Shaping a nanobody against a DinB family protein

The target is a DinB family protein from a Cellvibrionales bacterium, possibly a single domain of it. Its site is a largely helical surface with flanking loops, and the binder is a 120-residue nanobody. Structures and binding effects here are all computed rather than measured, so they may be mistaken.

Target sequence: MLQQNNCFLLKRFLTIIESLTDGQYLLDKQPLFNSSVGAHTRHVLDHYQAFIDGLPMGHINYDARARVSDVELNRTVAIEKINSIITCIAQIDNHDQALLVSVDVGMPENEDVVPQRSTVGRELTFLHGHLVHHEALVAFILRAQNVSLDVDNVGLAPSTVKHREAL

Starting nanobody: QVQLVETGGGLVQAGGSLRLSCAASGNISGIIAMGWFRQAPGKQRELVAAIVGRDNTEYADSVKGRFTISRDNTKGSVYLQMNSLKPEDTAVYYCAALDLRRSLPLLFYWGRGTQVTVSS

Predicted complex (target, then binder):
């Protein structure tokens, strides 16, 4: 369930990224955001990658720097990464599995970070909301660029489409 | 169906302030992002400010520091406080809402707009 919901959102995000030109992906000027679609894509994918990397050890650190990648500046690399993440997330089947999550809550520099208890299911819920949040920002960025996206093949249920057309 | 109604527009002298309000009604449980766009005569509609979720806000460079978007968590209303207004801010201001839950991530709902005129 939760892994399927995350995969549906990731596939929708993938379709958006695939539909852009490299210029649209990289644009970080006017009118609104100082961040590009690429910057938001990297931010989302870093969180998913940190989750995936921490699963075997049972300890997630969303603030750890993952291996440097060109996701922000290279749309093709981003597409490959999204597909890799979808494959990994689709295999998750134990939502009750206990995890520790490292939390940076502004602790003093000399203080150890205290891990928080969580579960796979709780973190998938967080990642889902996090992806929705950044997908909304990407939607506003693209609308500000006057980019129109066709999402007919993005998770849209056929019965929903048929009901609207029959009316 | 989501309906958006803007209020608070009007005529104001340069340097003045206005506060726009946008009330959302209908099936609003899926609305995660709202924003303000504006359109001056003969120009393209441009994004002014957006708020995603409870309090994550973004602004166009041309209004940053002068405009503030905010949200009433209890009413689902969004506001745009506009300070230090300039003649260049003259436009019709539109409220927009985005519902990503259903399957159409870029489907925006729009209000009818409210006129803001800044005289020199």

Numbering runs sequentially along each chain and follows no antibody scheme. At the outset, the nanobody's CDR loops and framework cover the target helix bearing H133, A136, L137, A139, F140 and R143, and reach the target's loop residues L32, F33 and N146. Each step makes substitutions in the working design, the best nanobody so far, and is compared with it.

1. E58 in CDR2 lies against the target's L32 and F33. What does reversing its charge with E58->R do? Result: Predicted binding is about the same, and E58 stays. The pose shifts, and arginine keeps contact only with the target's F33. Neither charge seems to be preferred beside these nonpolar residues.

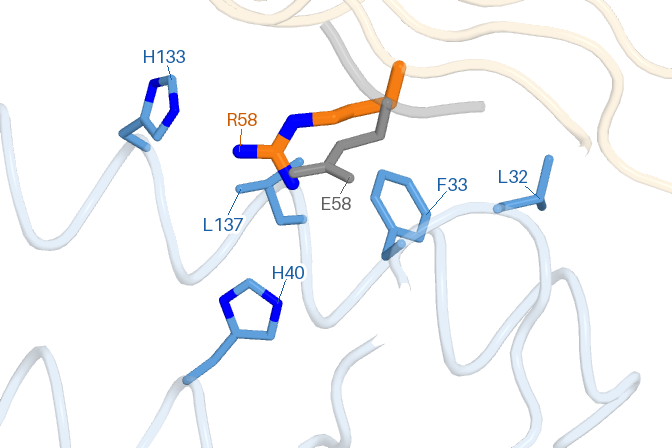
E58->R near the target's L32, F33 and L137, with the old side chain gray, the new one orange and target residues blue. Dashes in these pictures mark polar contacts in a single prediction; the text follows the consensus of the predictions, so the two can differ.

2. How does E58->L fare in the same spot, beside the target's L32 and F33? Result: It is predicted to improve binding and enters the working design. Leucine meets the target's F33 and L137, probably suiting this greasy patch better than either charged residue. Elsewhere, the binder's R102 gains a backbone hydrogen bond to the target's R12, while the binder's L47 loses contact with the target's F140.

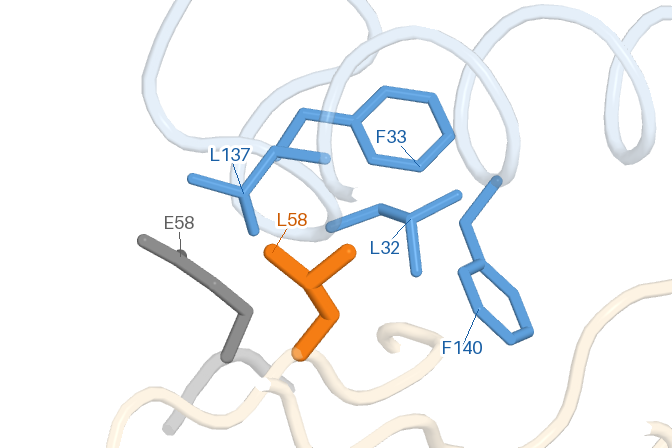
E58->L with the target's L32, F33, L137 and F140.

3. F108 in CDR3 rests on the target's A139, F140 and R143. What happens with F108->L, which is hydrophobic but smaller? Result: Predicted binding is much weaker, so F108 remains. No reliable binding arrangement emerges. A flat ring may fit against the target's phenylalanine and arginine in a way that a branched chain cannot.

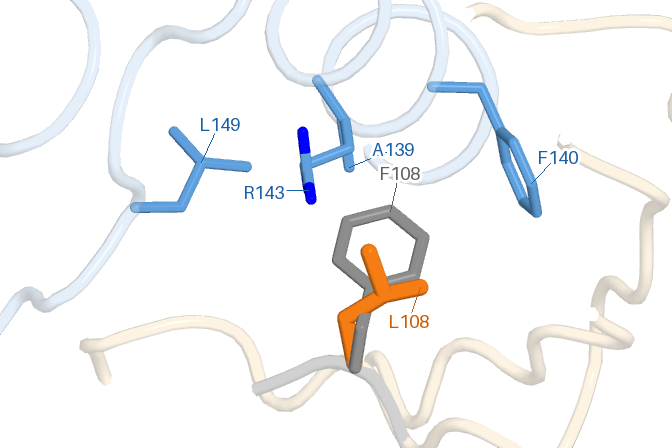
F108->L with the target's A139, F140 and R143.

4. In CDR3, L104 touches the target's R12 and V151, while L107 has no consistent partner. What comes of L104->W with L107->R? Result: The pair is computed to be favorable, and both are carried forward. Tryptophan keeps leucine's partners, adds the target's T15, D152 and L156, and hydrogen bonds to the backbone of V151 and D152. The binder's R107 only grazes the target's D150. The broad indole ring looks the likelier contributor, though neither substitution is tested alone.

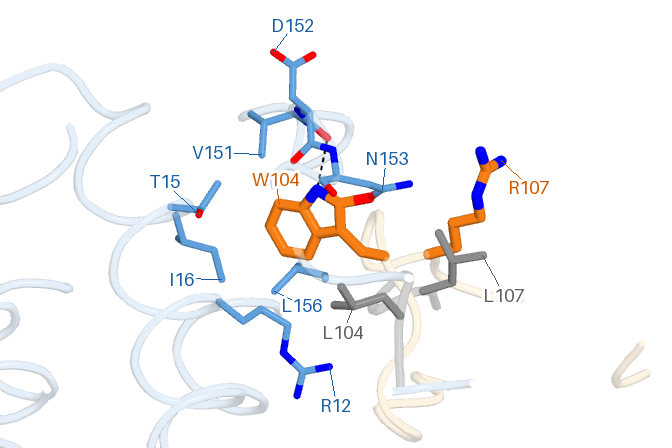
L104->W and L107->R with the target's R12, T15, V151, D152 and L156.

5. N56 in CDR2 now contacts the target's L137, and S103 in CDR3 brushes the target's R12. How do N56->R and S103->R affect things? Result: This variant is predicted to bind worse and is dropped. R56 lies against the target's H133 and L137, while R103 makes only faint contact with the target's R12. Positive charge near that arginine, or beside a hydrophobic patch, could be costly, but the two effects cannot be separated.

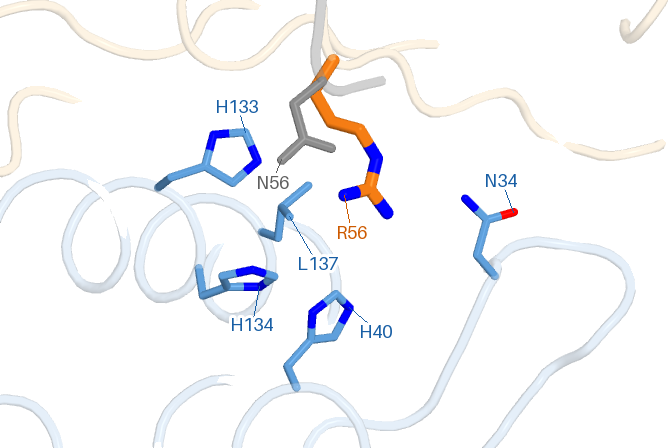
N56->R with the target's H133, H134 and L137.

6. Y59 in CDR2 has no lasting target contact, and P105 in CDR3 skims the target's V151. What follows from Y59->F and P105->L? Result: They are predicted to be tolerated, without a gain, and are not kept. F59 just reaches the target's L32, and L105 skims the target's V151 and D152. The binder's D61, W104 and L106 pick up the target's P31, F8 and I16 respectively, while W104 loses T15. Both substituted positions appear peripheral.

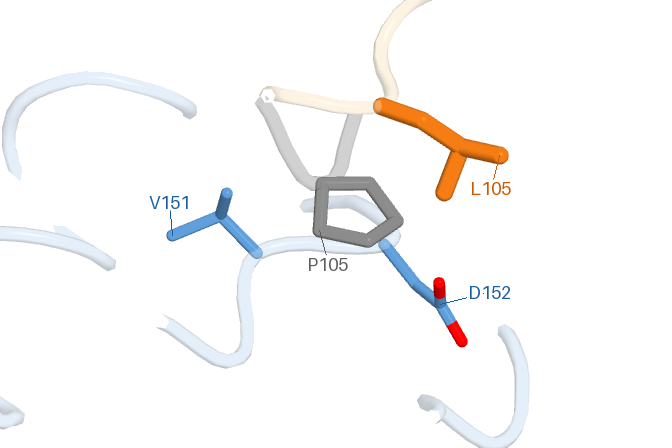
P105->L with the target's V151 and D152.

7. L100 in CDR3 touches the target's A136 and makes a backbone hydrogen bond to the target's R12. What if L100->V is combined with P105->A, at the edge of the target's V151? Result: Predicted binding hardly moves, and the working design stands. V100 contacts the target's V132 and A136 without the hydrogen bond, and A105 meets the target's D152. The binder's W104 again trades the target's T15 for F8, and its L106 gains the target's I16. These exchanges may simply balance out.

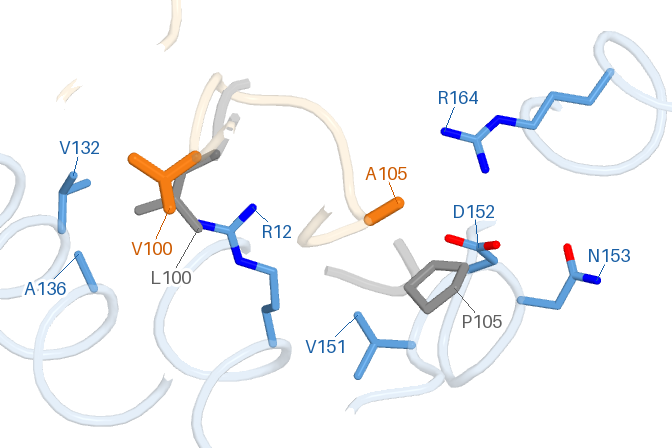
L100->V and P105->A with the target's R12, V132, A136 and D152.

8. V52 in CDR2 nestles among the target's H133, A136 and L137, while the binder's S103 lightly touches the target's R12. What is the effect of V52->R with S103->W? Result: The combination is predicted to be severely damaging and is discarded. The complex cannot be modelled with confidence. A long, charged side chain in valine's snug, mostly nonpolar place is a plausible cause, although the tryptophan may share the blame.

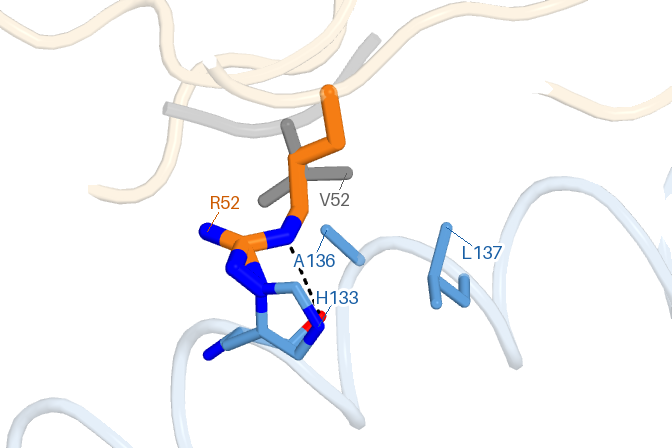
V52->R with the target's H133, A136 and L137.

9. The binder's L100 offers its side chain to the target's A136 and its backbone to the target's R12. What does L100->A change? Result: It is computed to be neutral and is not adopted. Alanine loses the A136 contact but keeps the hydrogen bond. The binder's W104 gains the target's F8 and K11, and its D61 gains the target's P31. The leucine side chain seems dispensable.

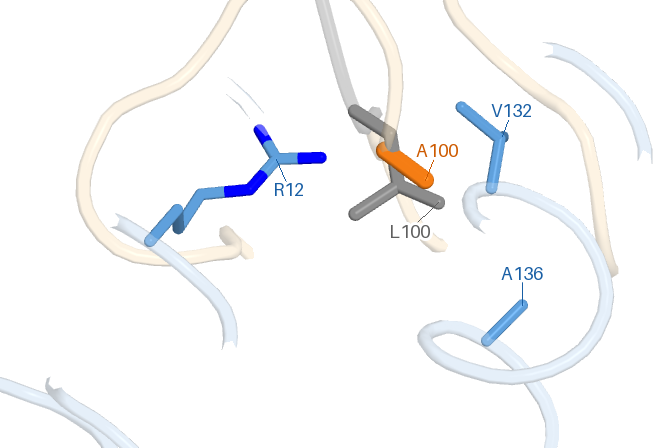
L100->A with the target's R12, V132 and A136.

10. A50 in CDR2 sits against the target's F140. How does the bulkier A50->I perform? Result: It is predicted to impair binding, so alanine stays. Isoleucine touches both L137 and F140 of the target, and the binder's L106 gains the target's I16, but the binder's N56 loses the target's L137. The branched side chain may crowd an already close fit, so added contact need not help.

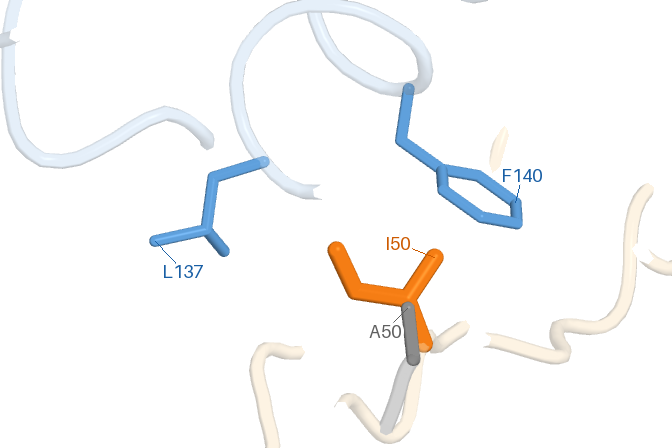
A50->I with the target's L137 and F140.

11. G35 in CDR1 and A96 in CDR3 each come just within reach of the target's F140. What happens when both grow, through G35->A and A96->Y? Result: The variant is predicted to bind far worse, and neither substitution is kept. No dependable pose is found. These small residues may leave room for the target's ring, or the added bulk may disturb the nanobody's own packing. Either substitution could be responsible.

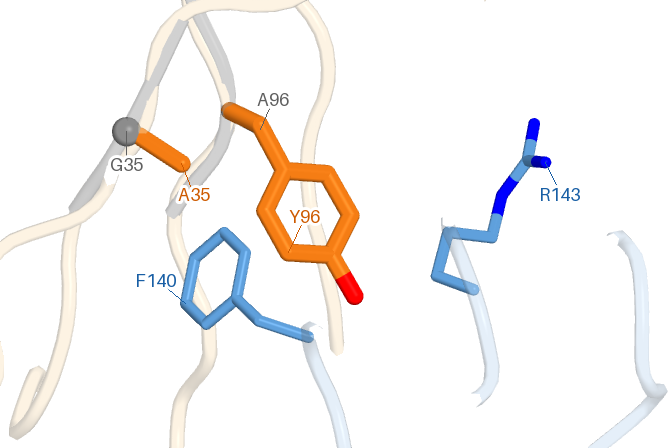
G35->A and A96->Y with the target's F140 and R143.

12. The binder's L58 leans on the target's L137, and its F108 on the target's A139, F140 and R143. Where do L58->F and F108->N lead? Result: Together they are computed to be strongly unfavorable and are set aside. The nanobody has no convincing placement. Given step 3, losing the ring at 108 is the likelier cause, but this pair cannot establish that.

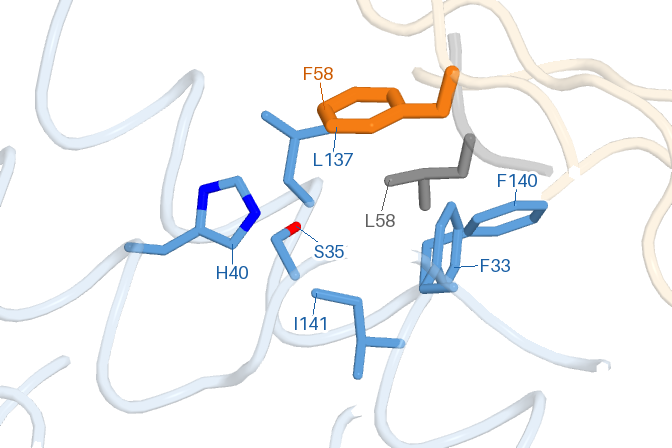
L58->F with the target's F33, L137 and F140.

13. G53 in CDR2 makes glancing contact with the target's H133, as S103 in CDR3 does with the target's R12. What do G53->S and S103->Y bring? Result: Predicted binding is essentially unchanged, and the working design stays as it is. S53 finds no steady partner. Y103 lies on the target's F8 and R12, with a backbone hydrogen bond to R12, while the binder's W104 loses the target's T15. Position 103 apparently has room for a ring, which points suspicion in step 8 toward V52->R.

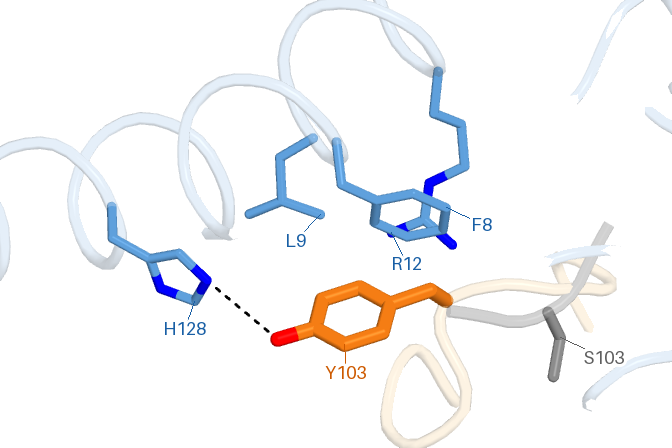
S103->Y with the target's F8, L9 and R12.

14. The binder's P105 is only just in contact with the target's V151. What does the much larger P105->W do? Result: It is predicted to be tolerated but no better, so proline remains. Tryptophan reaches the target's V161, and the binder's W104 and D61 gain the same partners as in step 9. With leucine and alanine also accepted in paired substitutions, this position seems undemanding.

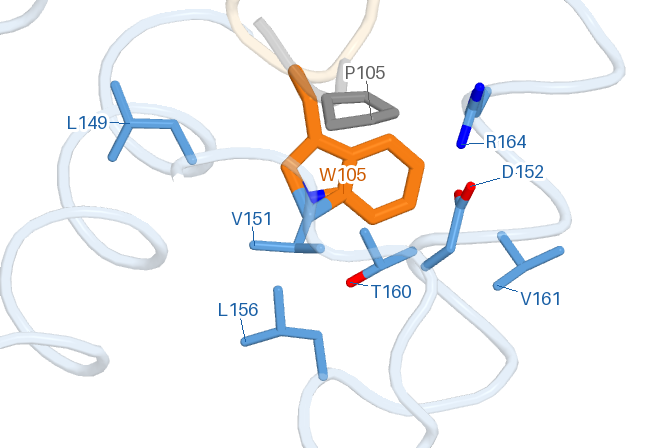
P105->W with the target's V151, D152 and V161.

15. The binder's F108 still covers the target's A139, F140 and R143. How does F108->N fare by itself? Result: It is predicted to impair binding greatly and is rejected. No trustworthy complex is obtained, probably because a small polar amide cannot replace the ring's broad surface. This substitution could account for step 12 alone, leaving the effect of L58->F unknown.

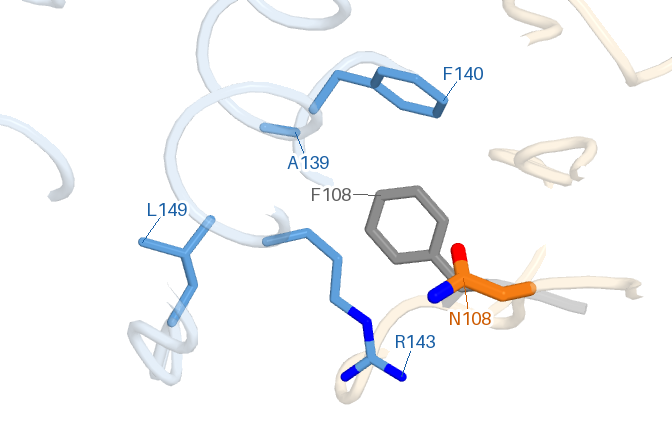
F108->N with the target's A139, F140 and R143.

16. Since step 3, the working design has acquired W104 and R107. What does F108->L do in this setting, against the target's A139, F140 and R143? Result: Predicted binding is again far weaker, with no well-defined pose, and F108 stays. The added CDR3 contacts do not appear to compensate for the missing ring.

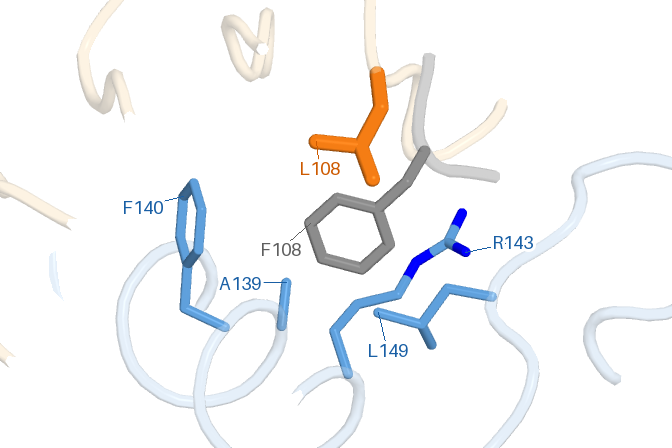
F108->L beside the target's A139, F140, R143 and L149.

17. Isoleucine branches closer to the backbone than leucine does. How does F108->I suit the same three target residues? Result: It is predicted to be highly damaging and is not kept. The binding arrangement is once more unresolved. Across these replacements, hydrophobicity alone looks insufficient, and the ring's size or flatness probably matters.

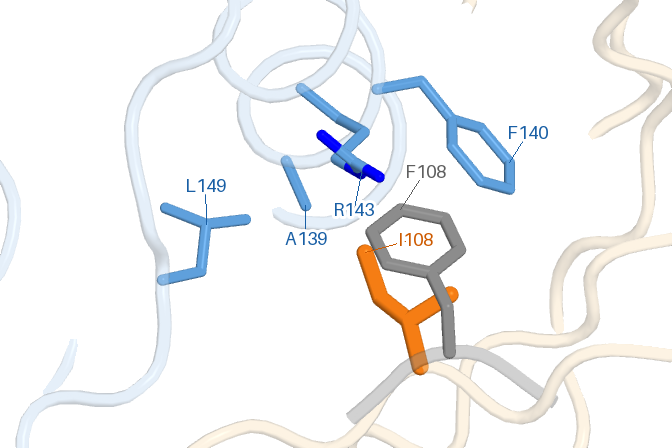
F108->I with the target's A139, F140 and R143.

18. The binder's L100 touches the target's A136 and hydrogen bonds through its backbone to the target's R12. What if L100->G removes the side chain altogether? Result: This is predicted to be advantageous and joins the working design. Glycine loses the A136 contact and keeps the hydrogen bond, while the binder's W104 gains the target's F8 and K11. Alanine shows these same changes without a predicted benefit, so contacts do not explain the difference. Glycine's backbone freedom may let CDR3 settle more comfortably.

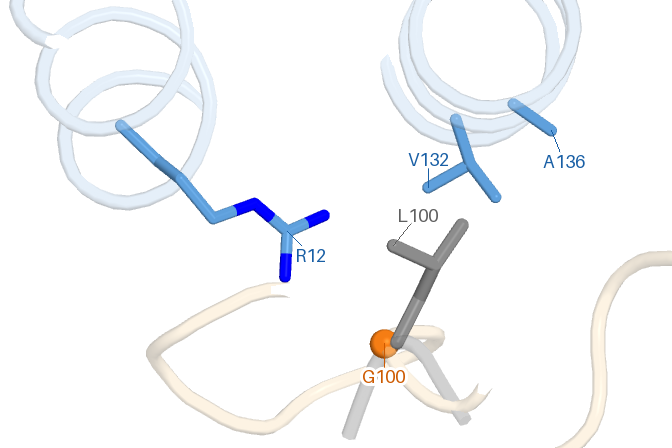
L100->G with the target's R12, V132 and A136.

The best design overall carries E58->L, L100->G, L104->W and L107->R. It is predicted to bind far better than the starting nanobody, and its interface is modelled with confidence.

Final nanobody: QVQLVETGGGLVQAGGSLRLSCAASGNISGIIAMGWFRQAPGKQRELVAAIVGRDNTLYADSVKGRFTISRDNTKGSVYLQMNSLKPEDTAVYYCAALDGRRSWPLRFYWGRGTQVTVSS

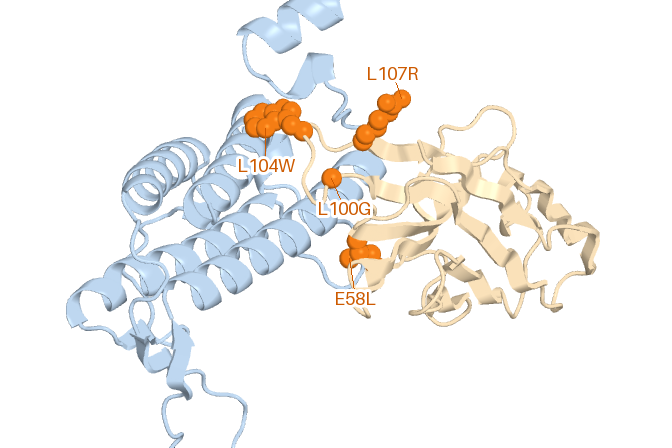
The whole final complex, with the target pale blue, the binder pale orange and side chains that differ from the start as orange spheres.

What does this target want from a binder? The predictions favor a close, mostly nonpolar fit around the target's F140, supplied by the binder's A33, F37, A50, L98 and F108. Phenylalanine at 108 is the clearest requirement, spanning the target's A139, F140 and R143. Along the same helix, the binder's V52 and L58 give compact hydrophobic cover to the target's L137, with leucine preferred to either charge at 58. The binder's N56 and Q44 hydrogen bond to the target's H133 and N146, respectively.

In CDR3, the predictions favor glycine at 100, whose backbone bonds to the target's R12, as does that of the binder's S103. They also favor a broad tryptophan at 104, introduced alongside R107, which finally lies across the target's F8, K11, R12, T15 and L156. Binder position 105 accepts varied side chains without a predicted gain.

The predictions argue against leucine, isoleucine or asparagine at binder position 108, and against extra bulk at 50. With less certainty, because the substitutions come in pairs, they also discourage enlarging the binder's 35 and 96 or placing arginine at its 52, 56 or 103.